User: The target is a DNA-binding HxlR family transcriptional regulator from Rhodobacterales.

Target sequence: MFETRTTEKLAEAPALESIGDRWTLLIIWASLNGVTRFDDYQRHLGVARNILSTRLSRLVEQGILVKRPVHEGARRLEYRITPKGADLRIALTEIERWGAKWNGPSV

Starting antibody Fv, numbered sequentially along each chain: VH: EVQLVQSGAEVKKPGSSVKVSCKASGGSFRNSYFSWVRQAPGQGLEWMGVIDVIYGIANYAQKFQGRVTITADESTSTAYMELSSLRSEDTAVYYCAREDFDRPDSGSWGQGTLVTVSS VL: NFMLTQPHSVSESPGKTVTISCTRSSGSIGAVNVQWYQQRPGSAPTTVIYEDDERASGVPDRFSGSIDSSSNSASLTISGLKTEDEADYYCQSADSSTDDVVFGGGTKLTVL

Backbone model:
């Protein structure tokens, strides 16, 4: 009955391996809802600086986010959702719908 | 204005454990994350781990995984670090550092706690 | 994990400018935020710079941080050097594969 939680099972699901960590999904959700700045992610998520920084770096490396100046020539940087990342909206919306179905309406 | 006061120096034998406390005053304890950093005599800084107080979730340096436990107690506004299976190489000053996730410019450090591991 | 390499020591006269380098051995310096800490003898560290180039509260504007992608390094620059700036300085980043926080080896700044 008990499933092993080895990385071998996760590696057989490449999408889950690449985004299946708690903070990664929440960061993508925040990005889909317009969050772009490091300190706004941190404030909304309440996650330690090093964890947030490493997760954002991974998402940029995977092409889900892109790191760029807030405008041409700006020193300040932002994280923008890419078309690849935006395709995850439907999947995350279905996860939210599943939660509402099984946990019941809050209203 | 946020002040961190750590527990006093300790002398420990190899194989034992030590638990260092870090009491915060000022600011919002709930909005904090606490890092633990040590410094061996004459050496540089070494990160041990961090805890997000609001979730109670700790993340540990790979070197210390399995030996370190970091906790926080909102009722006493105190963070803790416990290091087990002590060795002489664990002799160091242990620092707590606090950041407020709403105020990234507000980092503060405790005064340090000397832990000496000797037979 | 990667290494952050700093010079062991630097020295300069009051009123002058000093730059302390922090070179990352693998992976991009720009991928993960860099912090800088000051530690005076006998004291705990204090934060000087966070998020590459932002000054911590109370830090004078003569302290600045920067990133140079071409040399894969971060820099702390202190202008108008004062004797009170004499301290050890540490850079810090994180390893995106392990989440470990990594400190540089530290630089002793002497103000002569």
């Amino acid at each position: 009955m008990f499933e092993t939680r080895t990385t071998e099972k996760l590696a057989e699901a490449p999408a889950l391996e690449s985004i299946g960590d708690r903070w990664t999904l929440l960061i993508i959700w925040a990005s889909l809802n317009g969050v772009t700045r490091f300190d706004d992610y941190q404030r909304h998520l309440g996650v330690a600086r090093n964890i947030l920084s490493t997760r954002l770096s991974r998402l940029v490396e995977q092409g889900i986010l892109v790191k760029r100046p807030v405008h041409e020539g700006a020193r300040r940087l932002e994280y923008r959702i890419t078309p690849k990342g935006a395709d995850l909206r439907i999947a995350l919306t279905e996860i939210e719908r599943w939660g509402a179905k099984w946990n019941g309406p809050s209203v | 204005e946020v002040q961190l006061v750590q527990s006093g120096a300790e002398v420990k034998k190899p194989g034992s454990s030590v638990k260092v406390s870090c009491k915060a005053s000022g600011g919002s304890f709930r909005n904090s994350y606490f890092s633990w950093v040590r410094q061996a005599p004459g050496q540089g800084l070494e990160w041990m781990g961090v805890i997000d107080v609001i979730y109670g979730i700790a993340n540990y340096a790979q070197k210390f995984q399995g030996r370190v436990t970091i906790t926080a107690d909102e009722s006493t506004s105190t963070a803790y670090m416990e290091l087990s299976s002590l060795r002489s190489e664990d002799t160091a000053v242990y620092y707590c550092a606090r950041e407020d996730f709403d105020r990234p410019d507000s980092g503060s450090w405790g005064q340090g706690t000397l832990v000496t591991v000797s037979s | 994990n990667f290494m952050l390499t700093q010079p062991h020591s630097v020295s300069e006269s009051p009123g002058k400018t000093v730059t302390i380098s922090c070179t990352r051995s693998s992976g991009s310096i720009g991928a993960v935020n860099v912090q800088w800490y000051q530690q005076r003898p006998g004291s705990a560290p204090t934060t000087v710079i966070y998020e590459d180039d932002e000054r911590a509260s109370g830090v004078p504007d003569r302290f600045s941080g920067s990133i140079d992608s071409s040399s894969n390094s971060a820099s702390l620059t202190i202008s108008g050097l004062k004797t009170e700036d004499e301290a050890d300085y540490y850079c810090q980043s994180a390893d995106s594969s392990t989440d470990d926080v990594v400190f540089g080896g530290g630089t002793k700044l002497t103000v002569l």

All structures are computed rather than measured, and each outcome rests on a model's score for the interface.

What do VH V50L, VL V32Q and VL S96E do in the first round?

Expert: They bring a large predicted loss, so the start remains the working design. Originally, VH V50 rests against target A48, VL V32 against target S53, and VL S96 against target T54. The larger replacements may crowd these sites, but the variant cannot be placed reliably and no single mutation can be blamed.

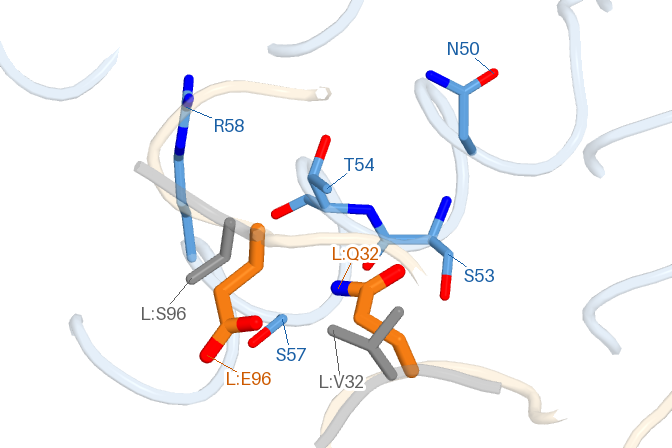
VL V32Q and S96E laid onto the earlier pose near target S53, T54 and R58, with old side chains gray, new ones orange and target residues blue. Only one of the repeated predictions is pictured each time, with dashes for its possible hydrogen bonds; the text counts only contacts that most of the models share.

User: What about VH Y33F, D102G and P104N?

Expert: Predicted binding is sharply reduced, and the set is dropped. Beforehand, VH Y33 meets target A48, while VH D102 and P104 only graze the target. Adding glycine and removing proline could loosen CDR-H3, though there is no dependable pose to confirm it.

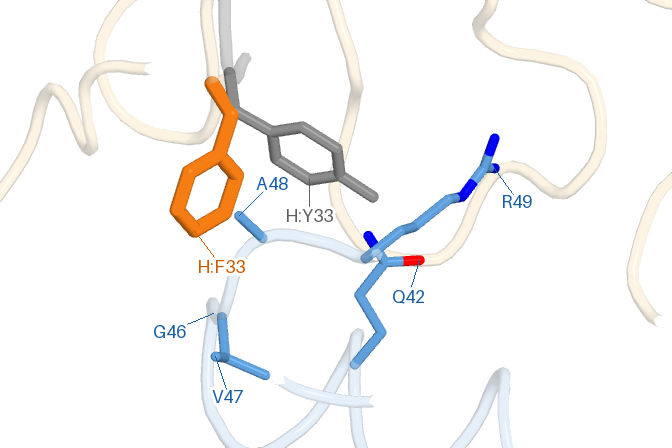
VH Y33F beside target V47, A48 and R49.

User: And VH N59S with VH G107E?

Expert: This is expected to be a stronger binder and becomes the working design. The shorter serine largely withdraws from target I51, VH 107 makes no lasting contact before or after, and VH Y55 gains packing on target R22. These contacts do not clearly explain the gain.

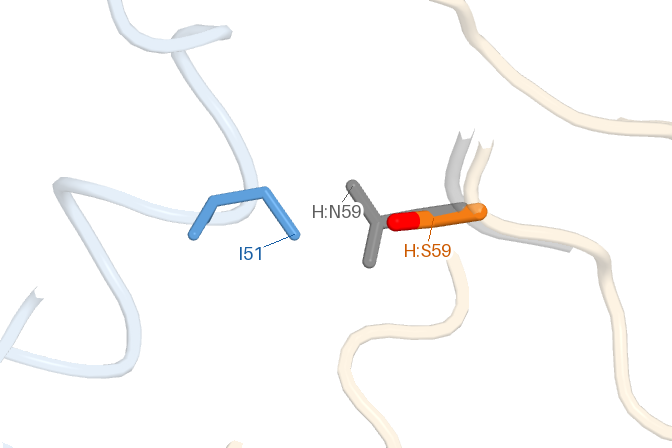
VH N59S next to target I51.

User: How do VH D102E, VL D99A and VL V101I fare?

Expert: They are far inferior by the score and are discarded. In CDR-L3, VL D99 forms salt bridges with target R55 and R58 and a hydrogen bond with target T54. Losing that carboxylate is a plausible cause. However, the new pose is uncertain, and the other mutations alter residues that lie against target R43 and N50.

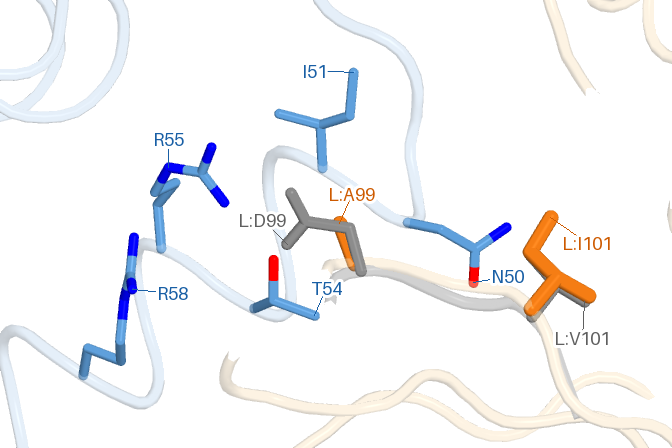
VL D99A and V101I with target N50, T54, R55 and R58.

User: What follows from VH D52I, VL V32A and VL N33Q?

Expert: Predicted binding is essentially unchanged, so the working design stays. VH I52 trades a hydrogen bond to the target A48 backbone for wider nonpolar contact. VL A32 mostly loses touch with target S53, while VL Q33 adds a hydrogen bond to target R49. Gains and losses may cancel.

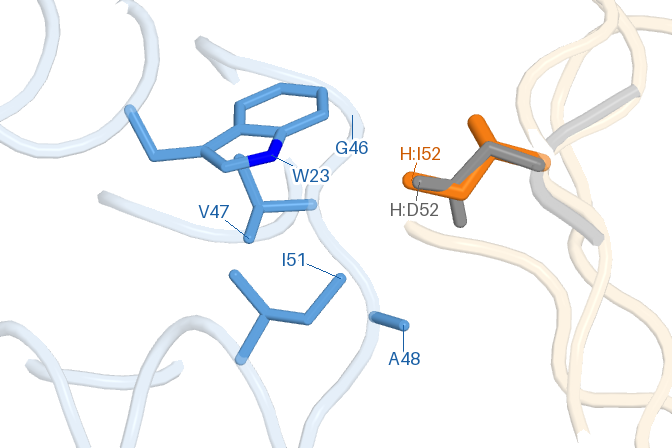
VH D52I among target W23, V47 and A48.

User: What does VL S96W do alone?

Expert: It causes a large predicted loss and is not kept. The serine sits against target T54, with its backbone hydrogen-bonded to target R58. Tryptophan yields no trustworthy pose, which suggests that its bulky ring does not fit there.

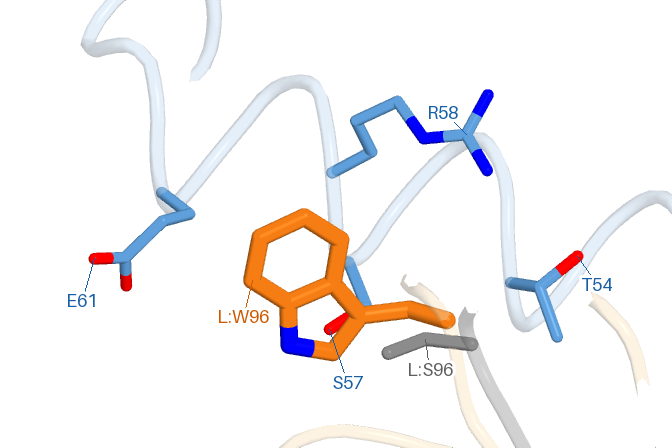
VL S96W near target T54, S57 and R58.

User: How about VH Y55I, VH F101V and VL S97R?

Expert: That variant is expected to be a weaker binder and is set aside. VH I55 retains target R22 but loses the tyrosine's contacts with target W23 and L45. VH F101 covers target Q42, G46 and V47, whereas valine reaches only G46. VL 97 skims target R58 either way, so the missing aromatic rings are the likelier cause.

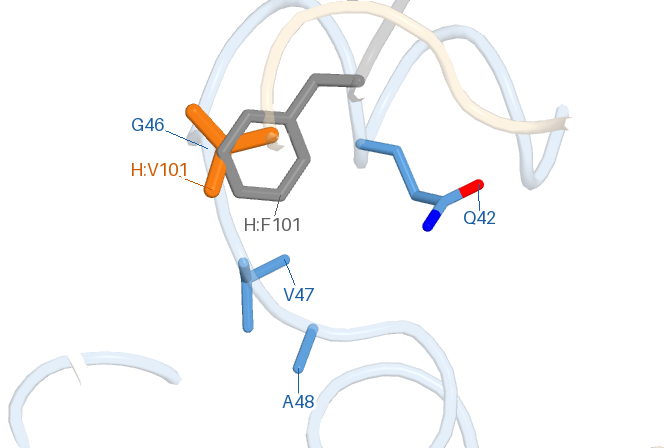
VH F101V facing target Q42, G46 and V47.

User: And VH D52I by itself?

Expert: Predicted binding is improved, and the mutation joins the working design. In CDR-H2, isoleucine lies against target W23, V47 and A48. This hydrophobic contact apparently outweighs losing both the aspartate's hydrogen bond and the packing of VH Y55 on target R22. It also suggests that the VL V32A and N33Q pair offset the benefit earlier.

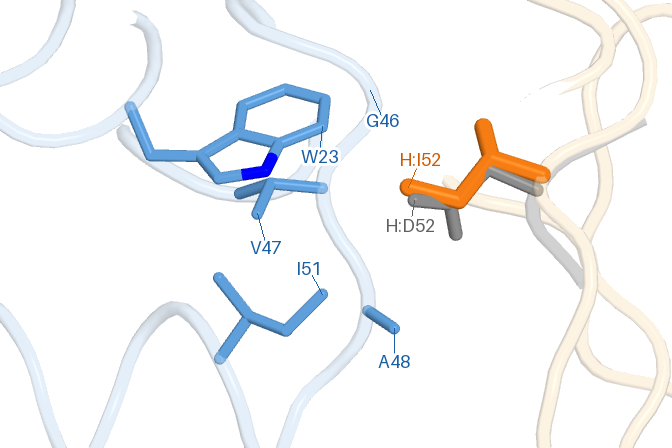
VH D52I alongside target W23, V47 and A48.

User: What happens with VL N33P?

Expert: The predicted loss is large, so asparagine stays. In CDR-L1, VL N33 leans on target F38 and makes a backbone hydrogen bond to target S53. Proline loses both, and the bond from VL G30 to target K67 also disappears, although VL Q35 gains one to target R49. Proline's rigid ring and missing amide hydrogen probably disturb the loop.

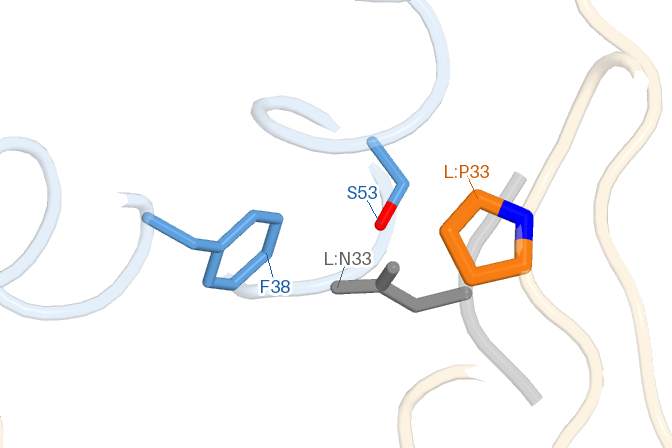
VL N33P with target F38 and S53.

User: What if VH S59N restores that asparagine?

Expert: The two are about level by the score, and serine is retained. Serine has no stable contact here, and asparagine only brushes target I51. This hints that VH G107E mattered more in the third round, though it is never tested alone.

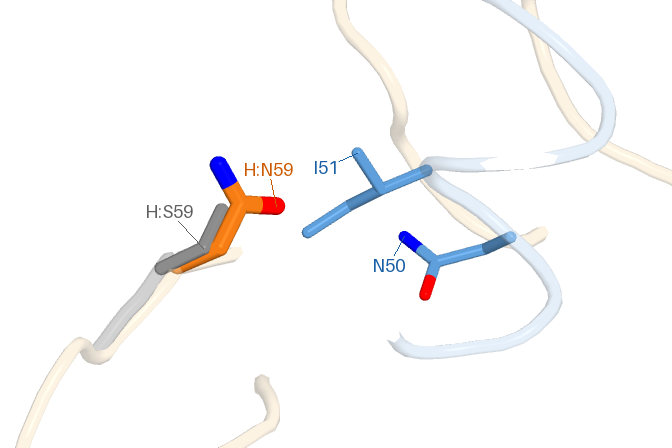
VH S59N near target N50 and I51.

User: What is the effect of VL D53E?

Expert: It leaves predicted binding unchanged and is not adopted. Either acid forms a salt bridge from CDR-L2 to target R75, whose flexible side chain presumably accommodates the extra length.

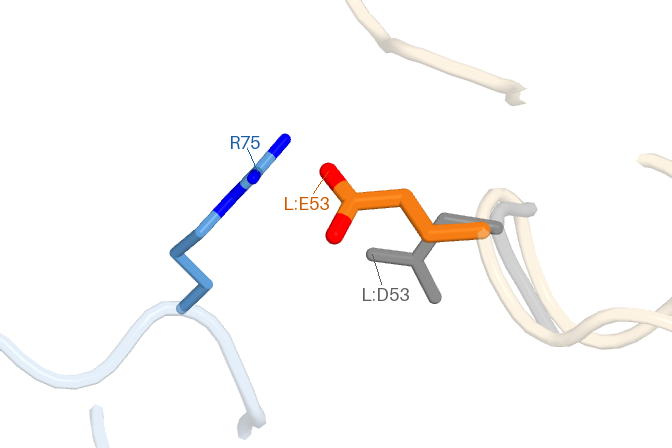
VL D53E opposite target R75.

User: How do VH Y33A, VH I52D and VL S96A compare?

Expert: Together they give a predicted gain, and all enter the working design. VH A33 still touches target A48, VH D52 gives up target W23 but recovers its bond to the A48 backbone, and VL A96 swaps a backbone bond to target R58 for packing on target T54.

VH V50 and E99 now also meet target A48, and E99 bonds to target Q42, perhaps because removing the tyrosine makes room. Meanwhile, VL E51 loses its salt bridge to target R49, and VL D99 its backbone bond to target N50. The credit belongs to the combination.

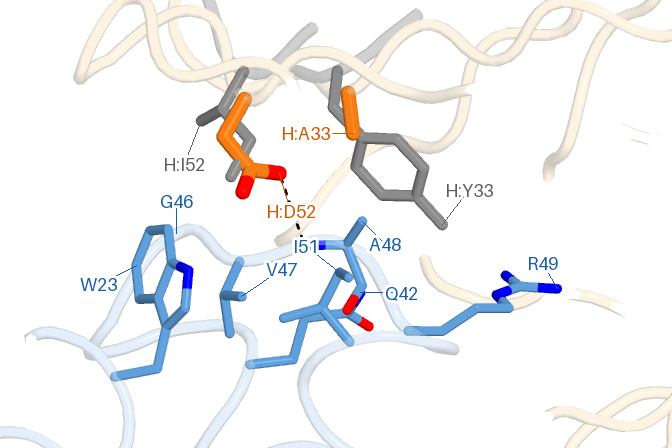
VH I52D and Y33A around target W23, Q42, V47 and A48.

User: What about VL Q92L, A94H and A96Q?

Expert: Predicted binding is reduced, so none is kept. VL H94 reaches target N50, and VL Q96 bonds to target S57, R58 and E61. However, target N50 loses its hydrogen bonds with VL Q92 and Q35, and target T54 its bond with VL D99. The new contacts seem not to repay disrupting that polar network.

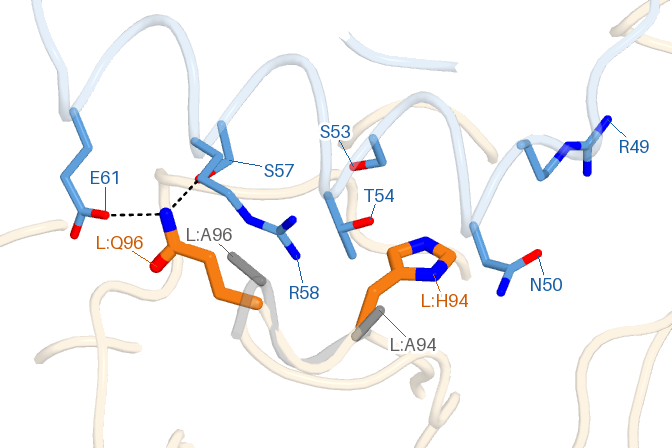
VL A96Q and A94H with target N50, S57, R58 and E61.

User: And VL N33M with VL D95R?

Expert: The pair is inferior by the score and is left out. Methionine preserves the contacts with target F38 and S53, and VL 95 remains marginal to target T54. The cost may be indirect: despite a new salt bridge from VL E54 to target R76, VL Q35 and Q92 again lose their bonds to target N50, and VL V32 leaves target S53.

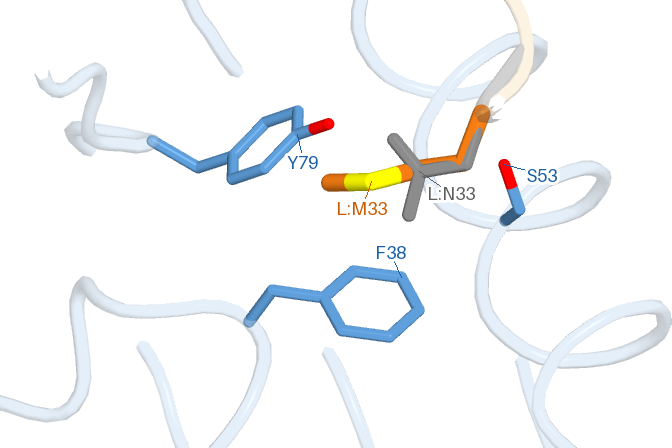
VL N33M beside target F38, S53 and Y79.

User: What does VH Y55N change?

Expert: There is no clear predicted gain or loss, so tyrosine stays. Its packing on target W23 and bond to the target L45 backbone give way to a hydrogen bond with target R22, which appears to compensate.

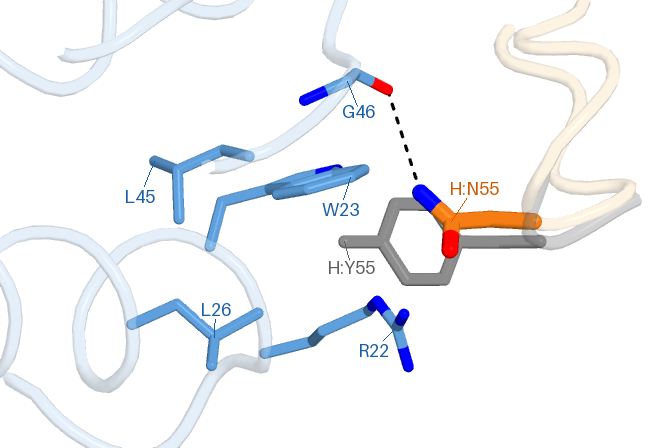
VH Y55N near target R22, W23 and L45.

User: How do VL A94R and V101W fare?

Expert: This is expected to be a much weaker binder and is rejected. The small original residues sit by target N50. With the replacements, the Fv docks differently: both meet target F38, and VL R94 approaches the similarly charged target K67. Their bulk probably cannot fit the earlier arrangement.

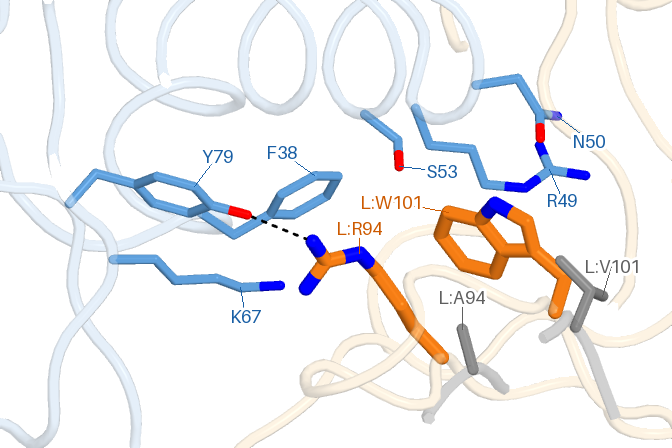
VL A94R and V101W in overlaid structures, with target F38, N50 and K67.

User: Which design ranks highest overall?

Expert: The working design from round twelve, which is far superior to the start by the score and has a confidently predicted interface. It carries VH Y33A, N59S and G107E, plus VL S96A.

Final sequence: VH: EVQLVQSGAEVKKPGSSVKVSCKASGGSFRNSAFSWVRQAPGQGLEWMGVIDVIYGIASYAQKFQGRVTITADESTSTAYMELSSLRSEDTAVYYCAREDFDRPDSESWGQGTLVTVSS VL: NFMLTQPHSVSESPGKTVTISCTRSSGSIGAVNVQWYQQRPGSAPTTVIYEDDERASGVPDRFSGSIDSSSNSASLTISGLKTEDEADYYCQSADASTDDVVFGGGTKLTVL

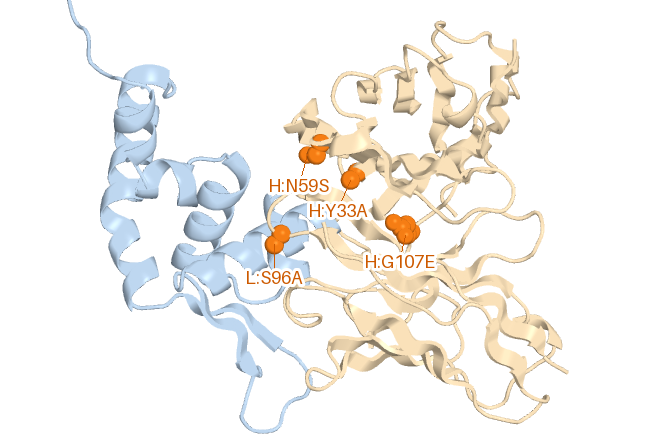
The whole final complex, with the target pale blue, the binder pale orange and side chains that differ from the start as orange spheres.

User: What does this target want from a binder?

Expert: The predictions favor close packing around target G46, V47 and A48, with aromatic VH F101 and compact VH A33 and V50. VH 52 can offer isoleucine alongside VH Y33, or a hydrogen-bonding aspartate in the top combination. VH 55 accepts tyrosine or asparagine.

They also favor acids facing the target's arginines: VH E99 for R49, VL D99 for R55, and either acid at VL 53 for R75. VL Q35 and Q92 supply amides for target N50, while VL N33 holds target F38 and S53.

The changes to avoid are proline at VL 33 and tryptophan at VL 96. Combined mutations also argue, less certainly, against enlarging VL 94 and 101 together, removing the charge at VL 99, or loosening CDR-H3.